# Binder variants against the Caulobacter DUF3768 domain-containing protein

Target sequence: MTNKSLFASDGERTVETARLNDLARTAPKTVNATWLATSGVAALIAEAADGADRGVELIARLAGFTDFDEGNDPYGERDFGAFDLWGEQLFWKIDYYHPDRDEHSPVKWSTELTRRVLTIMLASEY

Starting minibinder: MLTKEEIVALVYARNDEKIAAGEIDPDAYRNREDQEVVREVVDEHGGTLVFADPEELLEVFRALRR

Co-folded model of the target and the binder:
Amino acid sequence: MTNKSLFASDGERTVETARLNDLARTAPKTVNATWLATSGVAALIAEAADGADRGVELIARLAGFTDFDEGNDPYGERDFGAFDLWGEQLFWKIDYYHPDRDEHSPVKWSTELTRRVLTIMLASEY
Amino acid sequence: MLTKEEIVALVYARNDEKIAAGEIDPDAYRNREDQEVVREVVDEHGGTLVFADPEELLEVFRALRR
Repeated sequence: MTNKSLFASDGERTVETARLNDLARTAPKTVNATWLATSGVAALIAEAADGADRGVELIARLAGFTDFDEGNDPYGERDFGAFDLWGEQLFWKIDYYHPDRDEHSPVKWSTELTRRVLTIMLASEY
Repeated sequence: MLTKEEIVALVYARNDEKIAAGEIDPDAYRNREDQEVVREVVDEHGGTLVFADPEELLEVFRALRR
């Protein structure tokens, strides 16, 4: 199968980018993605009697996130979101880097040319 | 950036230091104290934890559970 991401139209590139960003939340290993949690988020998880329970909640909220609209996702890339959890507002965002260097990658629709970094943070840390 | 092994080791070491210094009462130790120690350790080491996937996140916080 031809690598569609190298020859796609702008609209097809956007659709593929959004699909990969959904996978970055649900199955990050399949799309060359890693997760970062800020110290504030890590502390909130550790606050619980069993931090793994909060970890499960966070994972489920990220995987199930669908709250995209014209205001928060105007380009349809599904690369940023916000939700309330544990009495706090959390943000998540996806940034795109070259696989071998700490440089921005413009090729958002390709897992071969881009590694994704999903950062989870408190709204106050944004 | 801290790995999963590094954060667990540093948090336990910091808790032991605070107990030895009388800053934490080991009989009153709570998840809130873990929260503060976790924040301190992560801030001192670049401000973020890195996970390859959701399972690593769970492994870290299970290992921090008392």

Every structure here is modelled, and every verdict on binding is computed from those models rather than measured.

## Binder helix 3 and the nearby loops

Q: The starting binder is the first reference. Its Phe61 rests against target Ala42, Ile45, Ala46 and Gly51, while its loop residue Arg32 grazes target Glu47. What do the substitutions Arg32Val and Phe61Trp do?

A: The variant ranks far worse. Trp61 meets the same target residues, and Val32 has no lasting contact. The larger indole ring may fit poorly against the target's helices, though the loss of Arg32 could also contribute.

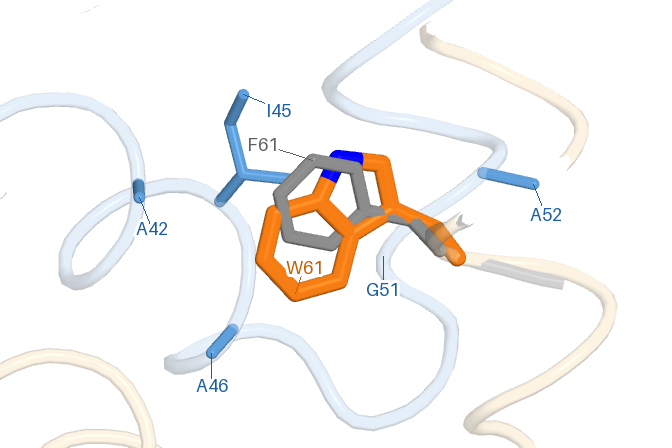
Phe61Trp, with the old side chain in gray, the new one in orange, and target Ala42, Ile45, Ala46, Gly51 and Ala52 in blue. Throughout, dashed lines are the polar contacts of just the one model drawn; the text counts only contacts that most of the models share.

Q: Binder Ala52, in a loop, lightly brushes target Pro28, Lys29 and Ala33. What if Ala52Glu is combined with Phe61Asn, which replaces the ring lying over target Ala42, Ile45, Ala46 and Gly51?

A: The calculation strongly disfavors the pair. Binder Glu52 only skims target Lys29 and Ala33. Asn61 hydrogen-bonds to target Asp53 but retains only Ile45 of the ring's partners. A small amide probably leaves too much of this nonpolar patch uncovered, although neither substitution is tested alone.

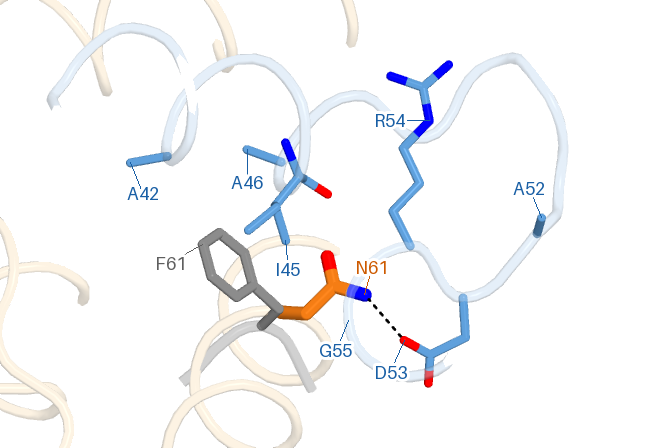
Phe61Asn among target residues including Ala42, Ile45, Ala46 and Asp53.

## Binder helix 2 and the peripheral loops

Q: Binder Arg39, in helix 2, leans on target Ala43, and binder Asn31 sits in a loop with no regular target partner. How does Asn31Met with Arg39His fare?

A: It comes out far behind in the prediction, and the binder cannot be placed reliably on the target. Histidine may lack the reach of arginine, but there are no dependable contacts to explain the result.

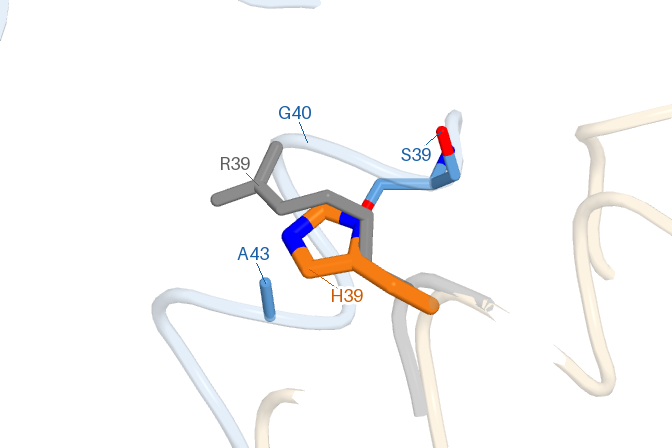
Arg39His beside target Ser39, Gly40 and Ala43.

Q: Near the binder's C terminus, Arg65 hydrogen-bonds to the backbone of target Ala49 and lies against target Asp50. What follows from Arg65Lys together with Ala52Leu, at the loop position skimming target Pro28, Lys29 and Ala33?

A: The pair is predicted to weaken binding. Lys65 still meets target Asp50 but loses the hydrogen bond, Leu52 stays marginal, and binder Phe51 stops packing against target Trp35. Lysine keeps the charge without the guanidinium group's bonding geometry, which may account for part of the loss.

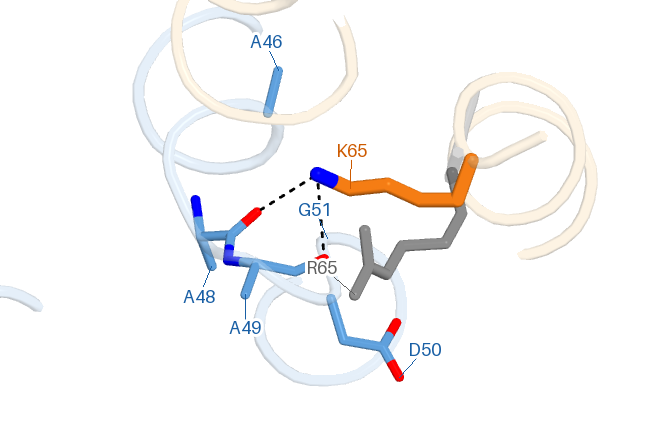
Arg65Lys near target Ala48, Ala49, Asp50 and Gly51.

Q: Binder Asp43, in helix 2, forms a hydrogen bond with target Ser39. What happens when Asp43Thr accompanies Asn31Leu, at a loop position that makes no steady contact?

A: The variant ranks far below the reference and has no trustworthy bound arrangement. Beta-branched threonine may disturb the helix, or leucine may unsettle the loop, but the two effects cannot be separated.

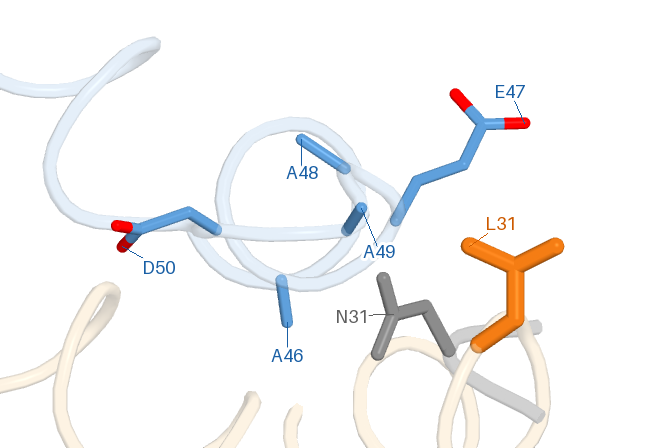
Asn31Leu, overlaid on the reference pose, near target residues Ala46 through Asp50.

## The paired strands

Q: Binder Leu49 pairs backbone to backbone with target Ala37 and touches target Ala42. In the following loop, binder Asp53 forms a salt bridge with target Lys29. What is the effect of Leu49Phe and Asp53Val?

A: They are predicted to destabilize the complex greatly, and the binder's position becomes uncertain. Valine cannot make the salt bridge, and phenylalanine might crowd the paired strands. Either could be responsible.

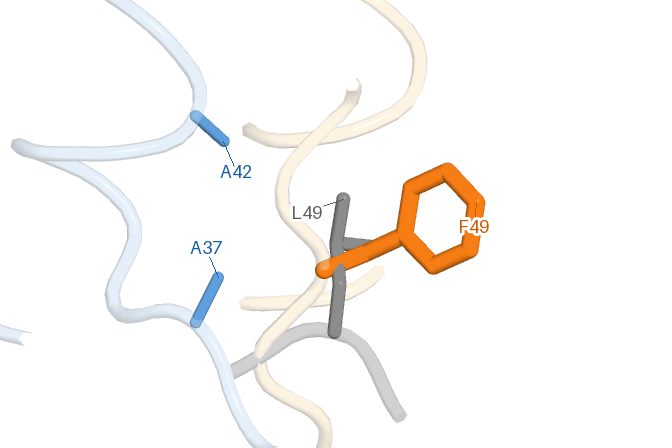
Leu49Phe, superimposed on the reference pose, with target Ala37 and Ala42.

Q: Binder Phe51 meets target Trp35 through both packing and a backbone hydrogen bond, continuing the pairing of binder Leu49 with target Ala37. How do Leu49Glu and Phe51Arg compare?

A: They fall far behind in the prediction, with no well-defined complex. Both put charges where nonpolar side chains lay against the target, and the cost of stripping water from those charges is a likely cause.

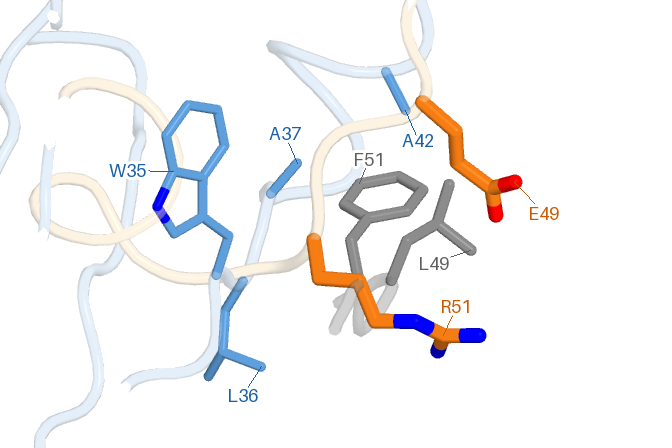
Leu49Glu and Phe51Arg, laid over the reference pose, with target Trp35, Leu36, Ala37 and Ala42.

## The binder's helices

Q: Binder Tyr12 lies in helix 1 and has no persistent contact with the target. What does Tyr12Trp do?

A: It is favored by the calculation, and this variant becomes the reference. Trp12 also stays off the target. Elsewhere, binder Val38 gains target Ala43, binder Thr48 gains target Leu36, and binder Arg62 forms a salt bridge with target Asp53, while binder Phe61 loses target Gly51. The larger ring may act indirectly by adjusting the binder's own packing.

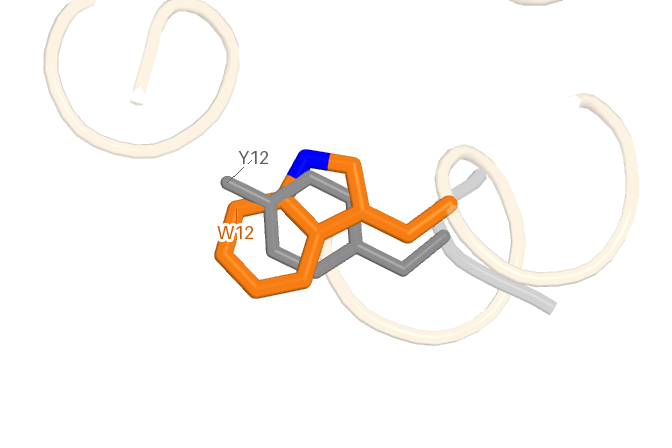
Tyr12Trp, with no target residue near enough to be drawn.

Q: Binder Phe61 now covers target Ala42, Ile45 and Ala46. What does Phe61His do on its own?

A: It is predicted to weaken binding sharply. His61 touches target Ile45 and hydrogen-bonds to its backbone, but leaves both alanines. New contacts elsewhere, including a salt bridge from binder Arg39 to target Glu125, do not compensate. This patch appears to need nonpolar coverage that the smaller, more polar ring cannot supply.

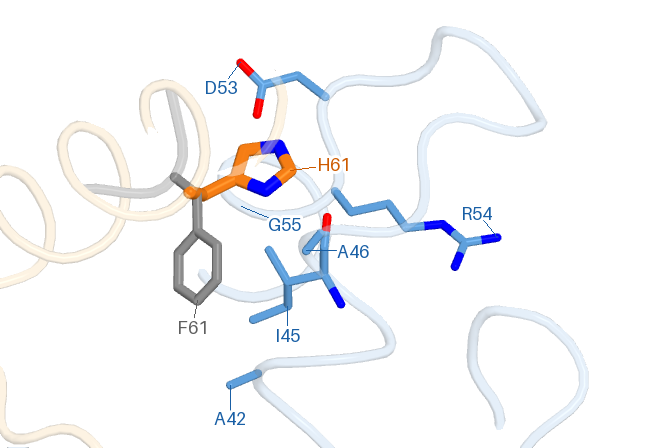
Phe61His with nearby target residues including Ala42, Ile45 and Ala46.

Q: Target Ser39 hydrogen-bonds to binder Asp43 and, backbone to backbone, to binder Gly47 in the loop before the strand. What comes of Asp43Ser with Gly47Leu?

A: The pair is heavily disfavored, and the calculation finds no convincing placement for the binder. Glycine permits backbone angles that strain leucine, so the turn into the strand may be distorted. The shorter side chain at binder position 43 may add to the cost.

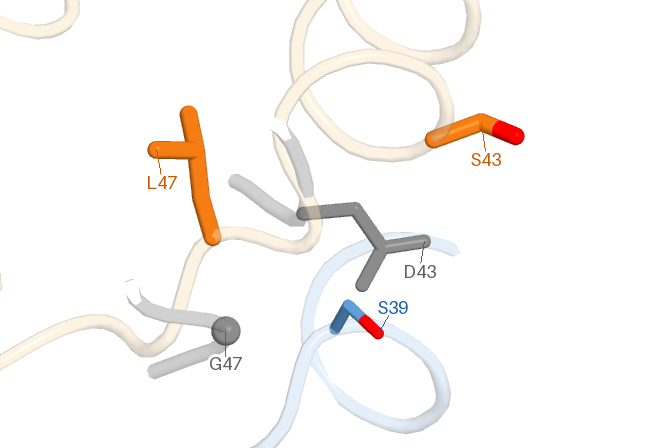
Gly47Leu and Asp43Ser around target Ser39.

Q: What if the only substitution is Asp43Leu, replacing the helix 2 carboxylate that bonds to target Ser39?

A: The variant ranks far worse. Leu43 lies against target Ser39, but the hydrogen bond is gone. A purely nonpolar side chain seems a poor neighbor for the serine hydroxyl.

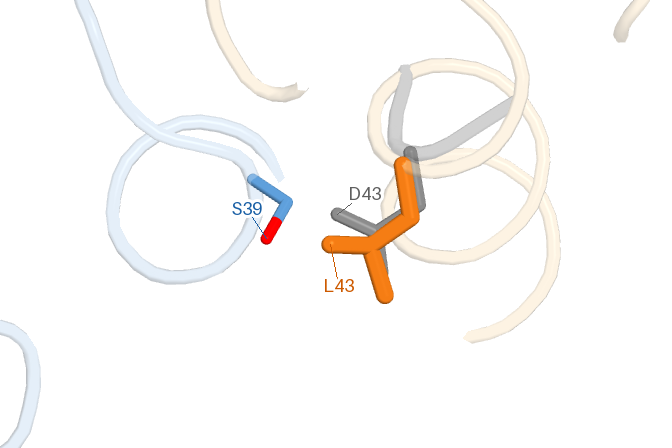
Asp43Leu next to target Ser39.

Q: How does Phe61Met fare where the binder's ring meets target Ala42, Ile45 and Ala46?

A: It comes out about level in the prediction, so the reference keeps Phe61. Met61 holds on to target Ala42 and Ile45, and several other contacts shift, with binder Gln35 moving from target Ala43 to Ala46. A long, flexible, nonpolar chain can apparently stand in for the ring.

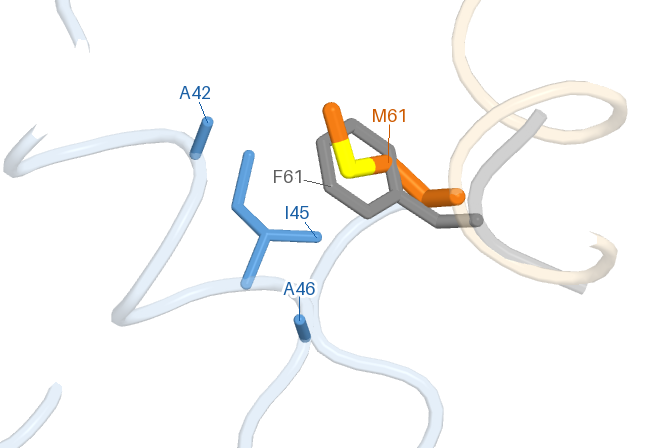
Phe61Met against target Ala42, Ile45 and Ala46.

## The strand surface beside target Leu36

Q: Binder Val50, in the strand, touches target Leu36, while binder Ile7, in helix 1, has no consistent target partner. What do Ile7Phe and Val50Glu do together?

A: They are predicted to strengthen binding, and both join Trp12 in the reference. Glu50 keeps target Leu36 and adds packing and a hydrogen bond with target Thr34, while Phe7 stays out of the interface. Glutamate plausibly offers methylene groups to the leucine and a carboxylate to the threonine, but Phe7 could also help through the binder's fold.

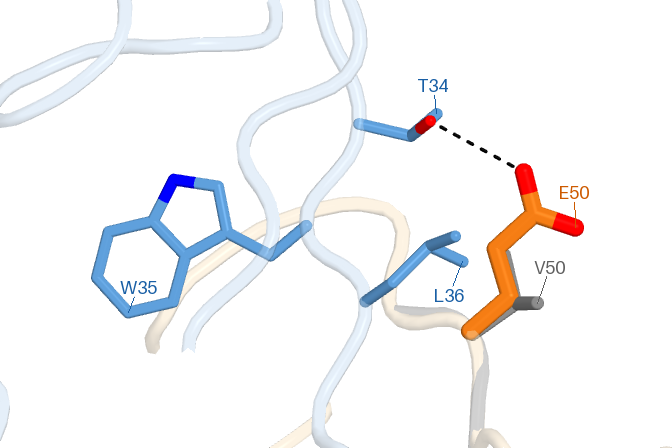
Val50Glu alongside target Thr34, Trp35 and Leu36.

## The target's helices and their connecting loop

Q: In this reference, binder Arg65 only grazes target Ile45, Gly51, Ala52 and Asp53. What is the effect of Arg65Leu?

A: Predicted binding is essentially unchanged, and Arg65 stays. Leu65 settles against target Asp50. Exchanging faint contacts for modest packing at the rim probably makes little net difference.

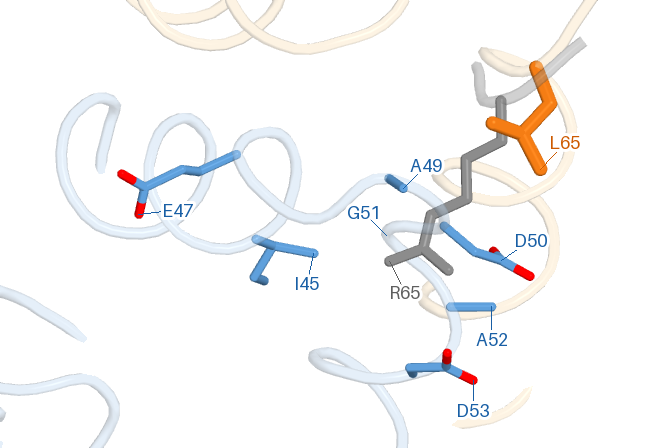
Arg65Leu near target Ile45, Glu47 and residues Ala49 through Asp53.

Q: Phe61Tyr adds a hydroxyl to the binder ring that covers target Ala42, Ile45 and Ala46. How does it rank?

A: It ranks about the same and is not carried forward. Tyr61 preserves those contacts, reaches target Gly51 and hydrogen-bonds to the backbone of target Ala42. The new bond may only repay the cost of taking the hydroxyl out of water.

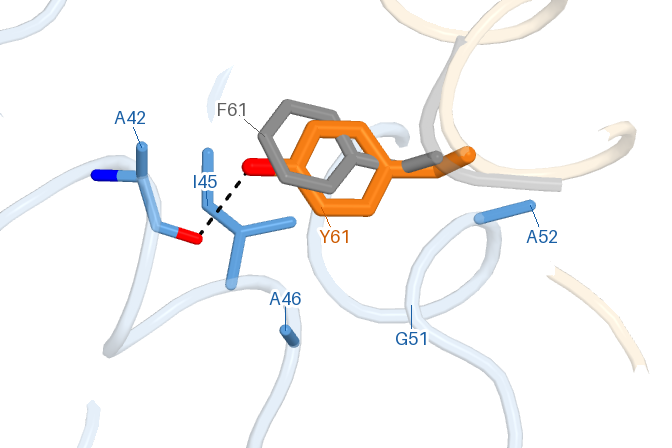
Phe61Tyr with target Ala42, Ile45, Ala46, Gly51 and Ala52.

Q: Binder Leu57, in helix 3, sits against target Trp35, and binder Arg39 against target Ala43. What results from Arg39Val with Leu57Phe?

A: The pair is predicted to destabilize the complex severely, leaving no reliable model of the contacts. Phenylalanine might be too bulky beside the tryptophan, and valine is both shorter than arginine and less suited to a helix. Neither explanation is tested separately.

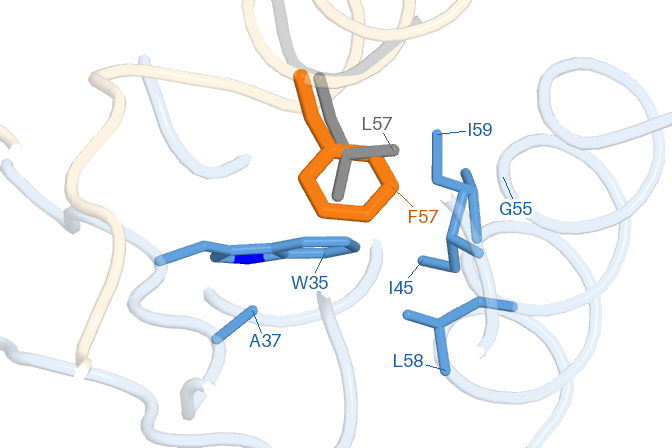
Leu57Phe among target Trp35, Ala37, Ile45, Gly55, Leu58 and Ile59.

Q: Binder Glu33, in the loop before helix 2, brushes target Glu47, and binder Asp43 still bonds to target Ser39. What about Glu33Pro with Asp43Arg?

A: This variant comes out ahead in the prediction and becomes the reference. Arg43 packs against target Ser39 without the hydrogen bond, Pro33 makes no lasting contact, and binder Arg65 gains a hydrogen bond to the backbone of target Ala48. Unlike leucine, arginine may pack here while keeping a charged tip in water. Proline may stiffen the loop or relieve repulsion from target Glu47, so the credit cannot be assigned.

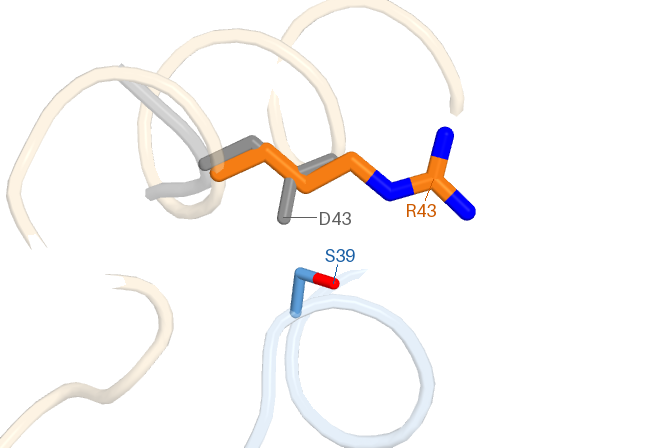
Asp43Arg beside target Ser39.

Q: Binder Arg32 now hydrogen-bonds to the backbone of target Glu47, and binder Leu58, in helix 3, lies on target Gly55, Val56 and Ile59. How do Arg32Asn and Leu58Val fare?

A: The calculation has no clear preference, and the reference stands. Asn32 bonds to the backbone of target Ala49, while Val58 trades target Ile59 for Ala52. Binder Phe61 regains target Gly51, but binder Glu50 and Arg65 lose their bonds to target Thr34 and Ala48, respectively. The gains and losses seem to cancel.

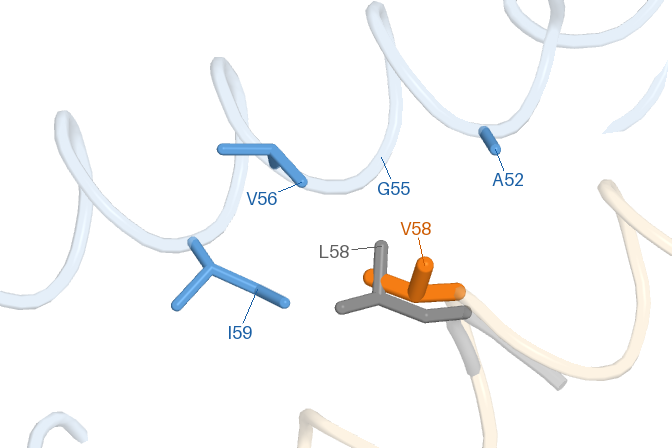
Leu58Val facing target Ala52, Gly55, Val56 and Ile59.

Q: Binder Arg65 bonds to the backbone of target Ala48 and Ala49, and binder Phe61 spans target Ala42, Ile45 and Ala46. What do Phe61Leu and Arg65Glu do?

A: Together they rank far worse. Leu61 reaches only target Ile45, and Glu65 has no stable contact. Binder Arg62 also leaves target Ala52, and binder Glu50 loses its bond to target Thr34. Leucine may be too short for the patch, and a carboxylate cannot donate hydrogen bonds to backbone carbonyls, so both may contribute.

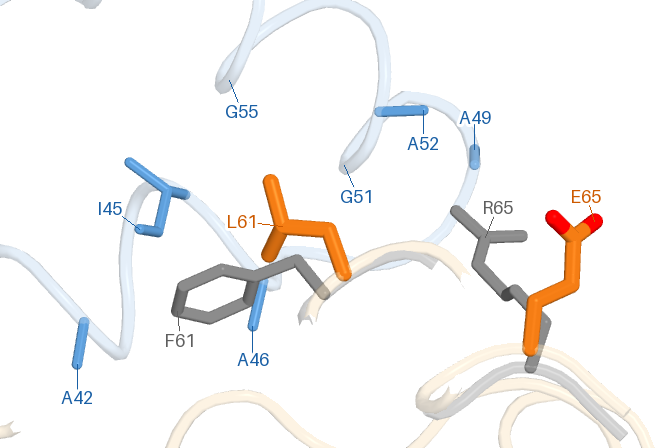
Phe61Leu and Arg65Glu with target residues including Ala42, Ile45, Ala46 and Ala49.

## The whole interface

The best design carries Ile7Phe, Tyr12Trp, Glu33Pro, Asp43Arg and Val50Glu, and it ranks far better than the start in the prediction.

Its sequence: MLTKEEFVALVWARNDEKIAAGEIDPDAYRNRPDQEVVREVVREHGGTLEFADPEELLEVFRALRR

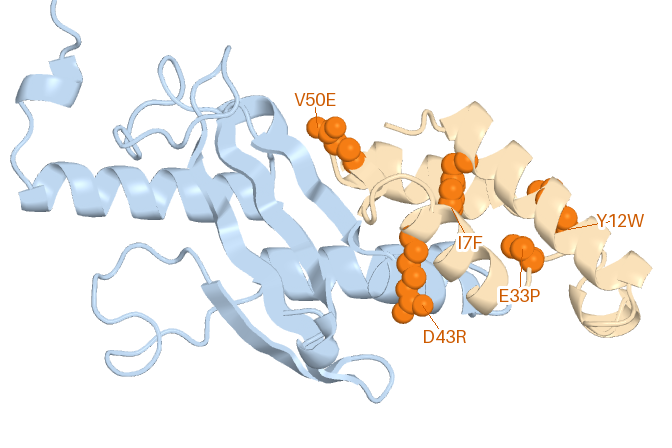
The final complex, with the target in pale blue, the binder in pale orange, and side chains that differ from the start as orange spheres.

## What this target wants from a binder

The predictions favor a binder that pairs with the target's strand and covers the neighboring helices. Binder Gly47, Leu49 and Phe51 make backbone hydrogen bonds to target Ser39, Ala37 and Trp35, respectively, and binder Asp53 forms a salt bridge with target Lys29. Glycine in the turn, nonpolar residues at 49 and 51, and an acid at 53 are the favored choices, though the evidence comes from paired substitutions.

On binder helix 3, Pro54, Leu57 and Leu58 cover the nonpolar surface around target Trp35 and Ile59. Binder position 61 calls for a large, mostly nonpolar side chain reaching both target Ala42 and Ile45: phenylalanine, methionine and tyrosine rank alike. Histidine is strongly disfavored there, as are pairs containing asparagine, leucine or tryptophan.

At the edges, the favored binder has Glu50 by target Thr34, Arg39 by target Ala43, and Arg43 by target Ser39, where aspartate also serves but leucine ranks far worse. Binder position 65 tolerates leucine as well as arginine, while pairs with lysine or glutamate there fall behind. Away from the interface, tryptophan is favored at binder position 12. Overall, the predictions argue against giving up nonpolar coverage for a hydrogen bond, and favor keeping charged groups around the rim.